The target is gamma-glutamylcyclotransferase from Alteromonadales.

Target sequence (residues unprefixed): MSSQPEHLFVYGTLRAGYPNQHILDSIGGNRQSASLCGDLIESGWGAALGCPGLVLNPEGTVIQGEVFSSLNLHKHWDELDAFEGNEYQRVAAEVALHNGKVQLAWVYVVKLTK

Starting antibody Fv (heavy chain H:, light chain L:, each numbered sequentially): VH: QVQLQESGPGLVKPSETLSLTCTVSGFSISNSSLHWVRQAPGKGLEWLGVILFGEHTSYNTPFTSRLTISVDTSKNQFSLKLSSVTAADTAVYYCARSDEGGLAHWGQGTLVTVSS VL: EIVLTQSPDFQSVTPKEKVTITCRASQSVSSFLHWYQQKPDQSPKLLIKHASTLESGIPSRFSGSGSGTDFTLTINSLEAEDAATYYCQQLLITPRTFGQGTKLEIK

Backbone model:
């Protein structure tokens, strides 16, 4: 197989039922419920759309979201990075899945300035 | 600085419970992905389980009925209990912390021998 | 469960040689494969995370490549201190798994 599935945790506008769902729908893949711990802050361009940015913080709160898994993500990381823009960076984080497993996924977090 | 240190009995009798503690410093135990890994003498590494955010556990398949990982935040410790041990459970046991998916911080390891 | 198979199990090597170790996963682990070095009587040491990212403090002669199911650890100019056992590990999904290890010895 020439394609490998990759995994993105989404907590804001890219989630199913949120304003930019169509971006991931056009890439094509599967979504499953997941959570991680962090702080949602009123920073990042998504805040104006009611979707605050994430800072990973294990002492924060449980943030509900989804893992999007797709054979096509490897072709679209540059587009997703550009879509998220300079305010965000993509990091790996462990997420808890509903089925009791822990999975590693990429996630866009707000860059901390200074 | 991040430090992990295993402690517990070095000798456990067959059929009893192996109990180990990992004492940590330099980070909050409740905010971490904390793992137990073991290595039988002369053998490879075997992942046992993880506790994520002080609450979510996931265990390696052969150990789901025998293994418990838990935390005690007041003592900055997390622990492993492995019940009904046999000679096959003789190993060096390591605690480790995952940073962004890699096990970057390891304890020094402690040998546990299961013998009559 | 994702099984990781390393190759070779053992290799006798000469300093300054280029050494390649492979790890093959039974199903895709995306880029979430990591490499560890373990010397006798020591804890494992993280070398490479996410297939190709060199951990801080690790010499640049170490490199990693691959994604999905086929991964490679390369030591470009072996030094005597690199004699050790090397393990791959997937952290995509629990249960986490290690490869069986590759032991490198100096000729």
């Amino acid at each position: 197989m020439s394609s490998q599935p990759e995994h993105l945790f989404v907590y804001g506008t890219l989630r199913a039922g949120y304003p930019n769902q169509h971006i991931l729908d056009s890439i094509g893949g599967n979504r499953q419920s997941a959570s991680l711990c962090g702080d949602l802050i009123e920073s990042g361009w998504g805040a104006a759309l009611g979707c605050p940015g994430l800072v990973l913080n294990p002492e924060g709160t449980v943030i509900q979201g989804e893992v999007f898994s797709s054979l096509n993500l490897h072709k679209h990381w540059d587009e997703l990075d550009a879509f998220e823009g300079n305010e965000y960076q993509r990091v790996a984080a462990e997420v808890a899945l509903h089925n009791g497993k822990v999975q590693l996924a990429w996630v866009y977090v707000v860059k901390l300035t200074k | 600085q991040v430090q992990l240190q295993e402690s517990g009995p070095g000798l456990v009798k067959p059929s009893e419970t192996l109990s180990l503690t990992c004492t940590v410093s330099g980070f909050s135990i409740s905010n971490s992905s904390l793992h137990w890994v073991r290595q039988a003498p002369g053998k490879g590494l075997e992942w046992l389980g993880v506790i994520l955010f002080g609450e979510h556990t996931s265990y390696n398949t052969p150990f789901t009925s025998r293994l418990t990982i838990s935390v005690d935040t007041s003592k900055n410790q997390f622990s492993l209990k492995l019940s009904s041990v046999t000679a096959a459970d003789t190993a060096v046991y390591y605690c480790a912390r995952s940073d962004e998916g890699g096990l970057a911080h390891w304890g020094q390891g402690t040998l546990v021998t299961v013998s009559s | 469960e994702i099984v990781l198979t390393q190759s070779p199990d053992f290799q006798s090597v000469t300093p300054k040689e280029k050494v390649t170790i492979t790890c093959r996963a039974s199903q895709s682990v995306s880029s979430f494969l990591h490499w560890y070095q373990q010397k006798p009587d020591q804890s494992p040491k993280l070398l490479i995370k996410h297939a190709s990212t060199l951990e801080s403090g690790i010499p640049s002669r170490f490199s990693g490549s691959g994604s999905g199911t086929d991964f490679t650890l390369t030591i470009n100019s072996l030094e005597a201190e690199d004699a050790a056992t090397y393990y791959c590990q997937q952290l995509l999904i629990t249960p986490r798994t290690f490869g069986q290890g590759t032991k490198l010895e100096i000729k």

Nothing here comes from a measurement; every structure and every effect on binding is predicted.

## Design 1: H:F53H

The H:F53H variant is predicted to bind the target far worse than the starting Fv. In CDR-H2, H:Phe53 rests on Leu36 and Cys37, and with histidine there the complex cannot be modelled confidently. The smaller, more polar ring probably suits this hydrophobic patch poorly.

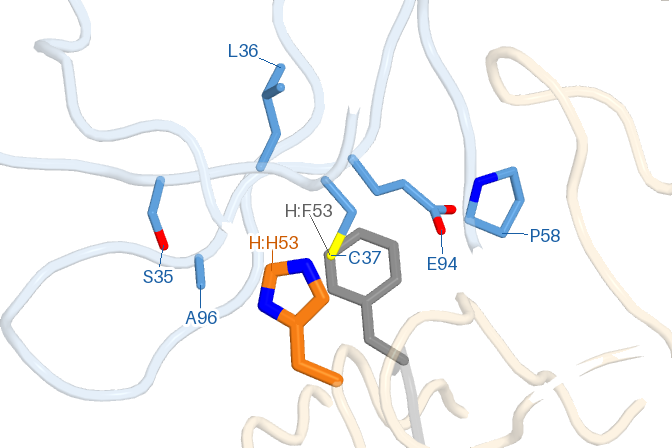
H:F53H near target Leu36 and Cys37, with the old side chain gray, the new one orange and target residues blue. Throughout, dashed lines are the polar contacts of just the one model drawn; the description keeps to bonds found in a majority of the models.

## Design 2: H:S30K

The predicted change in binding for H:S30K is a decrease. H:Ser30 in CDR-H1 only grazes Pro58 and Glu59. A lysine might seem a natural partner for that glutamate, but the variant has no reliable pose, so the loss goes unexplained.

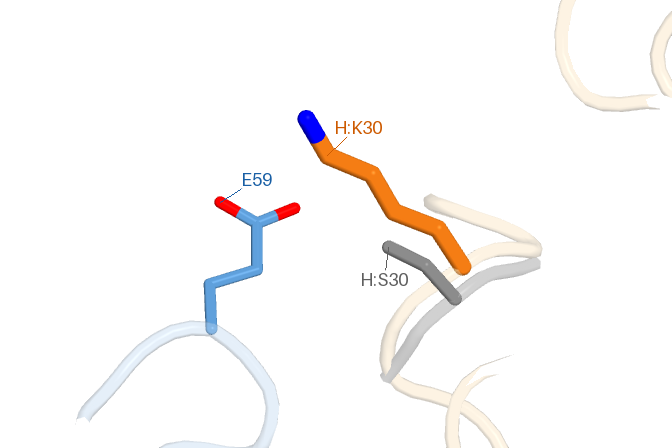
H:S30K beside target Glu59, overlaid on the earlier design's pose.

## Design 3: H:H56F and L:S31D

Versus the running best, H:H56F with L:S31D is expected to bind far worse. Beforehand, H:His56 in CDR-H2 lies against Ala96, and L:Ser31 in CDR-L1 brushes Trp106. The new residues cannot be placed with confidence, and this design alone cannot separate their effects.

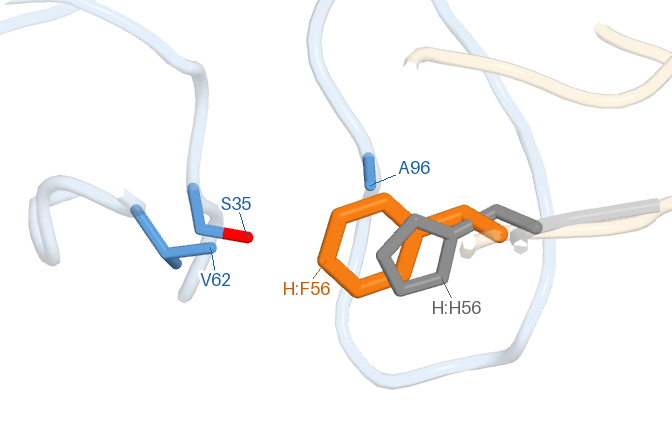
H:H56F with target Ser35, Val62 and Ala96.

## Design 4: L:I93V

The L:I93V variant is computed to bind the target far worse. L:Ile93 in CDR-L3 leans on Lys101 and Gln103. Valine is just one carbon smaller, yet no convincing complex emerges, which suggests that isoleucine's extra reach matters against these long side chains.

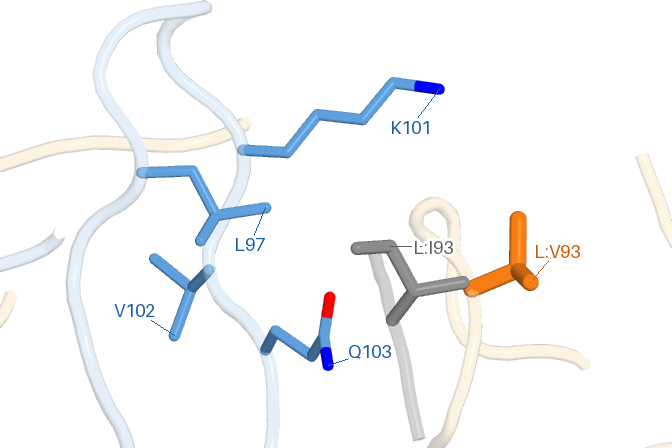
L:I93V superimposed on the earlier pose, with target Lys101, Val102 and Gln103.

## Design 5: H:H56V and L:S30H

For H:H56V with L:S30H, the prediction is a large decrease in binding. The pair replaces the ring lying on Ala96 and enlarges a CDR-L1 serine that skims Pro5 and Glu6. The resulting pose is too uncertain to show which change does the damage.

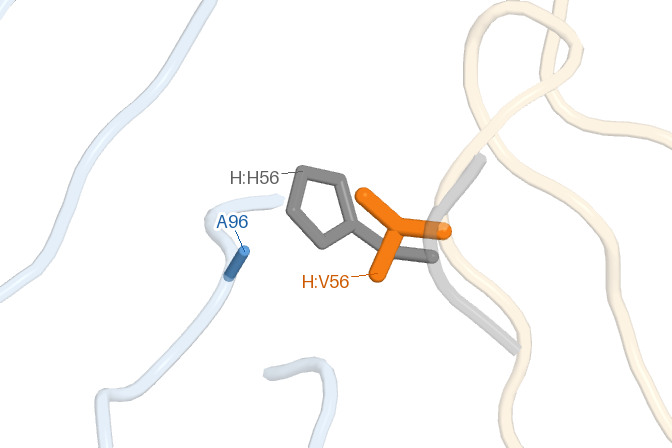
H:H56V next to target Ala96, laid onto the earlier pose.

## Design 6: H:N31G and L:R96W

Versus the running best, H:N31G with L:R96W is predicted to bind better. Where H:Asn31 of CDR-H1 rests against Pro58, glycine makes a backbone-to-backbone hydrogen bond with it, perhaps because it lets the loop approach more closely. In CDR-L3, L:Arg96 gives up a salt bridge to Glu94 and a hydrogen bond to the Val102 backbone, and tryptophan packs against both residues instead.

Elsewhere, the L:Gly68 backbone gains a hydrogen bond to Gln4, while H:Ser28 loses one to Glu59. Either substitution could account for the improvement, and both carry forward.

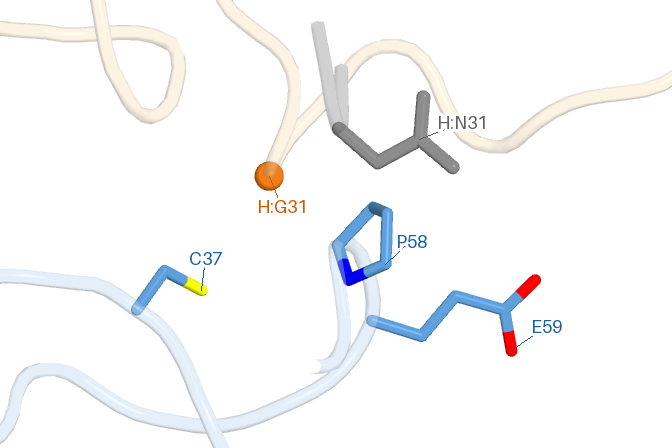
H:N31G with target Cys37, Pro58 and Glu59.

## Design 7: H:H56F

The H:H56F variant is modelled as binding the target about as well as the running best, which keeps its histidine. H:His56 by now touches Ala96 and Gly100 and hydrogen-bonds to the Gly100 backbone. Phenylalanine retains only Ala96, while H:Ser28 regains its bond to Glu59. This tolerance casts suspicion on L:S31D in design 3, although the background differs.

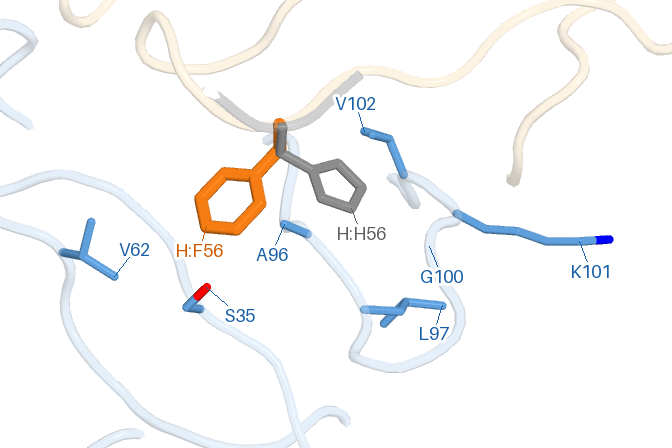
H:H56F among target Ala96, Gly100 and Val102.

## Design 8: H:F53D and L:S30E

The computed effect of H:F53D with L:S30E is a large drop in binding. One carboxylate replaces the phenyl ring on Leu36 and Cys37, and the other a serine at the fringe of Gln4, Pro5 and Glu6. No trustworthy pose results. Losing the hydrophobic ring is a plausible cause, as in design 1, but L:S30E may contribute.

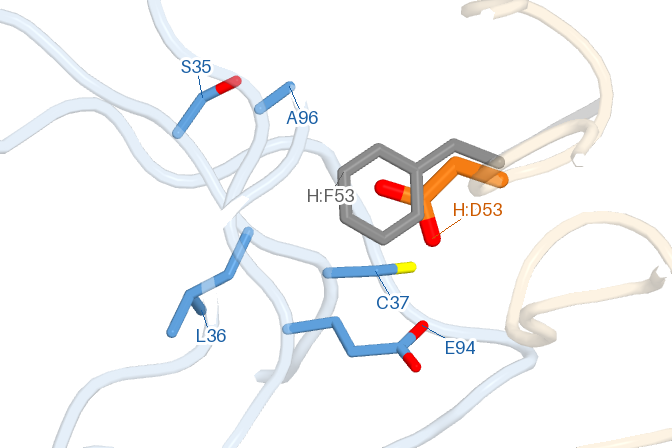
H:F53D placed on the earlier pose, near target Leu36 and Cys37.

## Design 9: L:L91G and L:L92D

Versus the running best, L:L91G with L:L92D is expected to bind far better. In CDR-L3, L:Asp92 keeps the leucine's backbone pairing with Leu104 and adds hydrogen bonds to Gln103 from both backbone and side chain. L:Gly91, like the leucine before it, hardly reaches Leu104.

The surroundings shift too. The backbones of H:Glu100 and H:Gly101 now bond to Glu94, and L:Phe32 trades Ala105 for Ala92, while L:Gly68 loses Gln4 and L:Trp96 loses Val102. Aspartate may supply a polar partner while glycine lets the loop settle, but neither is tested alone. Both are kept.

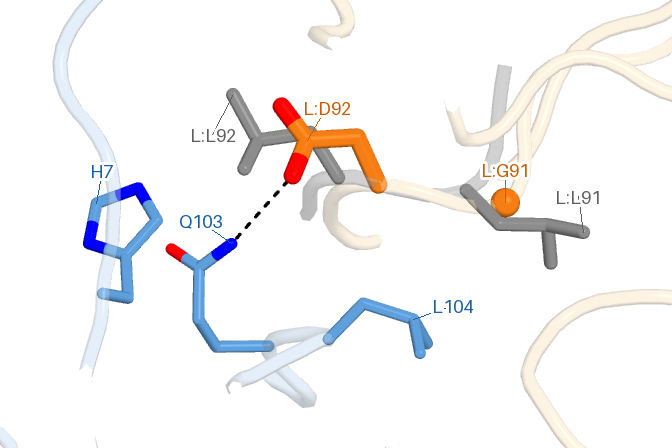
L:L91G and L:L92D with target His7, Gln103 and Leu104.

## Design 10: L:W96H

The L:W96H variant is predicted to bind the target better. Tryptophan lies against Glu94, whereas histidine makes no lasting target contact, so the benefit looks indirect. H:His35 now hydrogen-bonds to Glu94 in place of the H:Glu100 and H:Gly101 backbones, H:Glu100 bonds to the Ala92 backbone, and H:Leu52 reaches Val95. Removing the bulky indole may let Glu94 sit better among its heavy-chain partners. This becomes the running best.

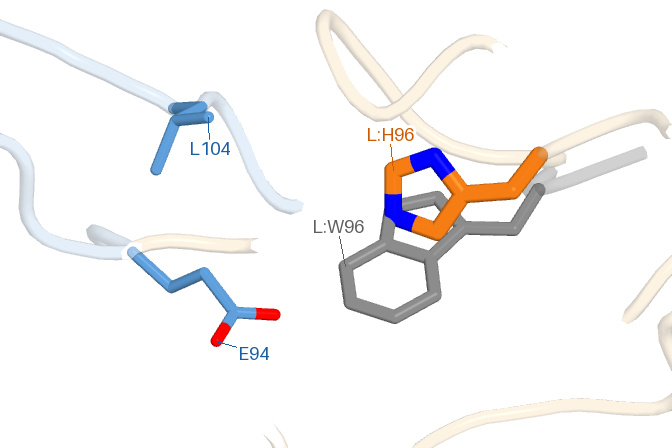
L:W96H with target Glu94 and Leu104.

## Design 11: H:E100Q and L:S31I

Predicted binding is essentially unchanged by H:E100Q with L:S31I. In CDR-H3, glutamine stays against Ala92 but lacks the glutamate's bond to its backbone. Isoleucine turns a glancing contact with Trp106 into real packing, while L:Phe32 loses Ala105, which it touches again in the running best. Gains and losses may cancel, and neither substitution is kept.

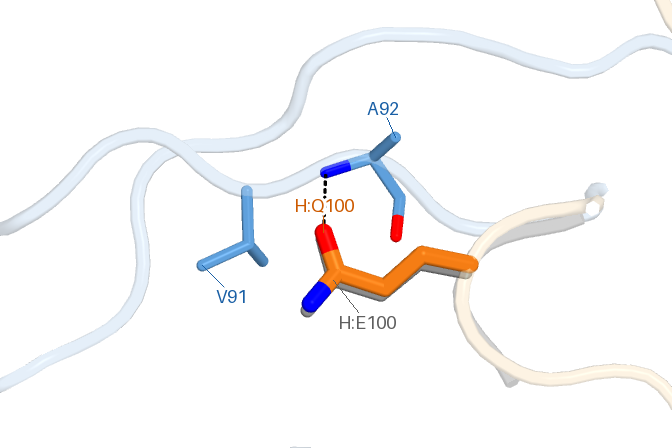
H:E100Q beside target Val91 and Ala92.

## Design 12: H:S33K and L:H96Y

Versus the running best, H:S33K with L:H96Y is computed to bind far worse. H:Ser33 in CDR-H1 hydrogen-bonds to Glu94, whereas lysine merely presses against it, without a salt bridge. Tyrosine does add a bond to Glu94, but H:His35 loses its own, and H:Leu52 comes off Glu94 and Val95. The larger side chains probably crowd this site.

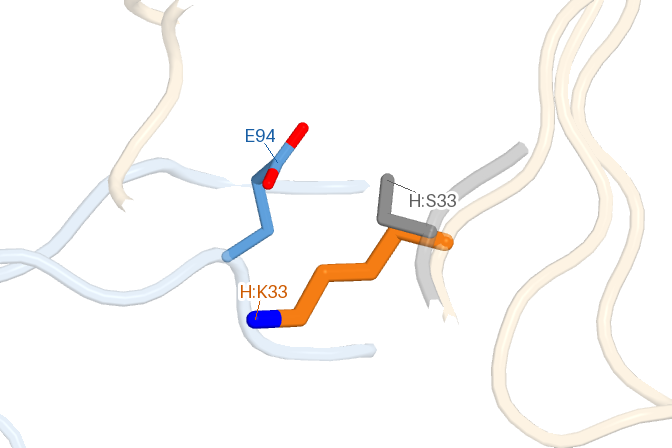
H:S33K with target Glu94.

## Design 13: H:S98R and L:S30F

The variant carrying H:S98R and L:S30F is predicted to bind the target far worse. Locally, both look attractive. Arginine in CDR-H3 replaces the serine's hydrogen bond to Glu94 with a salt bridge, phenylalanine covers the previously grazed Gln4, Pro5 and Glu6, and L:Gln27 picks up Gln4.

However, the contacts gained in design 10 by H:His35, H:Leu52 and H:Glu100 all disappear. Crowding around Glu94 is again a reasonable reading, though the phenylalanine cannot be cleared.

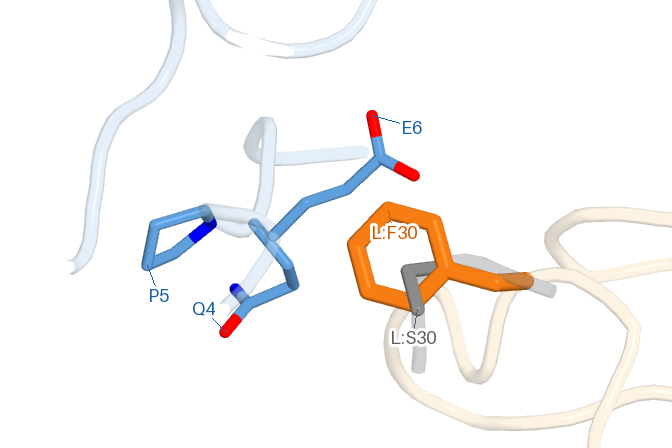
L:S30F with target Gln4, Pro5 and Glu6.

## Design 14: H:G31Y and L:I93F

The expected change for H:G31Y with L:I93F is a large loss of binding. Tyrosine spreads over Cys37, Pro58, Glu59 and Gly60 but forfeits the glycine's backbone bond to Pro58. Phenylalanine holds Gln103 but lacks the isoleucine's contact with Lys101. H:Ser28 also leaves Glu59, while L:His50 settles onto Trp106. The added packing apparently cannot replace the original fit at one or both sites.

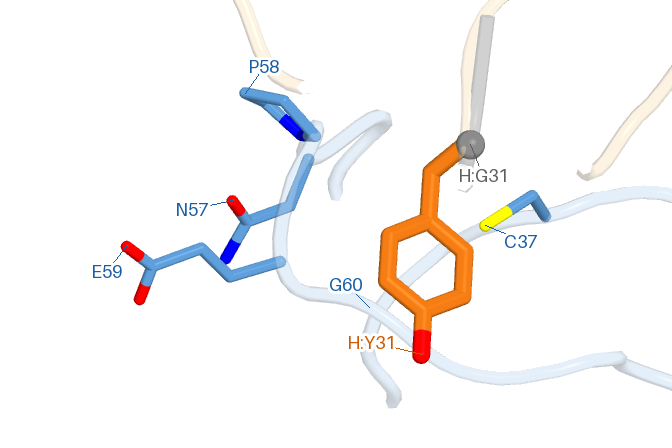
H:G31Y with target Cys37 and the stretch from Asn57 to Gly60.

## Design 15: L:D92H

Versus the running best, L:D92H is modelled as binding worse. Histidine preserves the backbone pairing with Leu104 and lies against His7 and Gln103, but the hydrogen bonds to Gln103 go. So do those from H:His35 to Glu94 and from L:Gly68 to Gln4, the latter having re-formed in the running best. This supports a contribution from the aspartate itself.

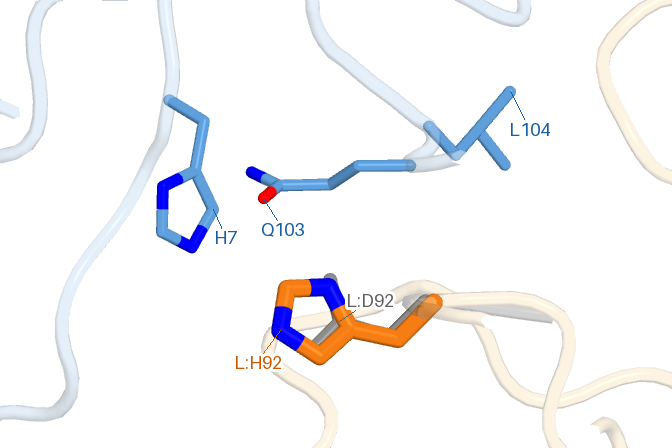
L:D92H among target His7, Gln103 and Leu104.

## Design 16: L:F32M and L:H50P

The variant with L:F32M and L:H50P is predicted to bind the target worse. Methionine in CDR-L1 touches Leu104, Ala105 and Trp106, just as phenylalanine does. In CDR-L2, proline and neighbouring L:Ala51 pack against Trp106, which the histidine only brushes, but H:Glu100 loses its bond to Ala92. Losing a rigid aromatic face or constraining CDR-L2 could be responsible; the contacts do not settle it.

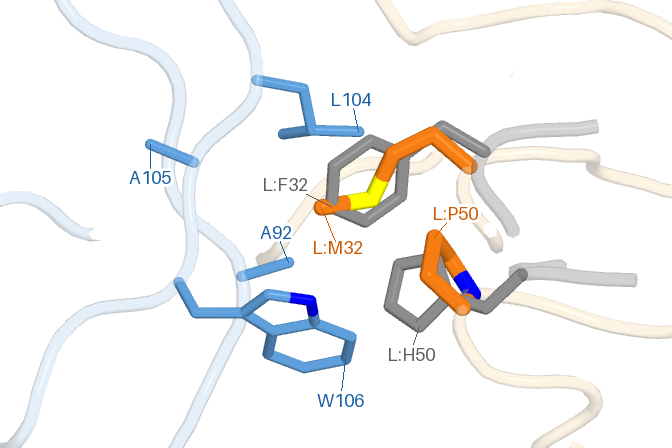
L:F32M and L:H50P with target Ala92, Leu104, Ala105 and Trp106.

## What this target wants

The best overall is design 10, which carries H:N31G, L:L91G, L:L92D and L:R96H relative to the start. It is predicted to bind far better than the starting Fv, and its interface is modelled with confidence.

Final sequence: VH: QVQLQESGPGLVKPSETLSLTCTVSGFSISGSSLHWVRQAPGKGLEWLGVILFGEHTSYNTPFTSRLTISVDTSKNQFSLKLSSVTAADTAVYYCARSDEGGLAHWGQGTLVTVSS VL: EIVLTQSPDFQSVTPKEKVTITCRASQSVSSFLHWYQQKPDQSPKLLIKHASTLESGIPSRFSGSGSGTDFTLTINSLEAEDAATYYCQQGDITPHTFGQGTKLEIK

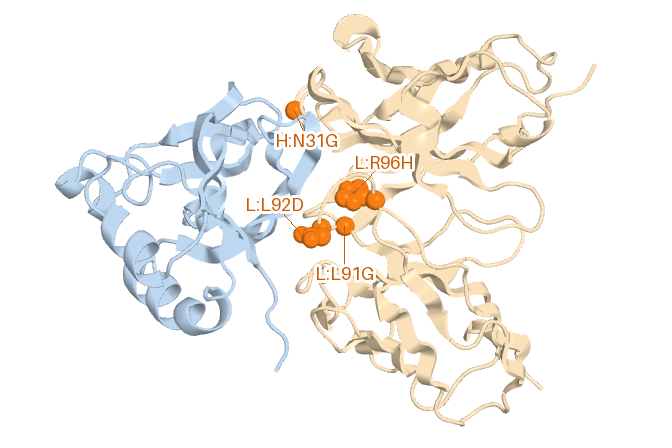
The final complex, with the target pale blue, the binder pale orange and side chains that differ from the start as orange spheres.

The predictions favor a CDR-L3 that pairs backbone to backbone with the target strand, L:Thr94 with Val102 and L:Asp92 with Leu104. They prefer aspartate at L:92 to hydrogen-bond with Gln103, here accompanied by glycine at L:91, and isoleucine at L:93 to span Lys101 and Gln103.

Around Glu94, they favor compact hydrogen-bonding side chains at H:Ser33, H:His35 and H:Ser98, with H:Leu52 packed alongside and histidine rather than tryptophan at L:96. Further out, the favored arrangement has H:Phe53 on Leu36 and Cys37, L:Phe32 on Leu104 through Trp106, the H:Gly31 backbone bonded to Pro58, and histidine or phenylalanine at H:56 over Ala96.

The predictions argue against polar replacements for H:Phe53, shortening L:Ile93, and giving up the bonds to Gln103. On the evidence of paired substitutions only, they also discourage bulk at H:31 and long cationic side chains beside Glu94, however inviting its charge looks.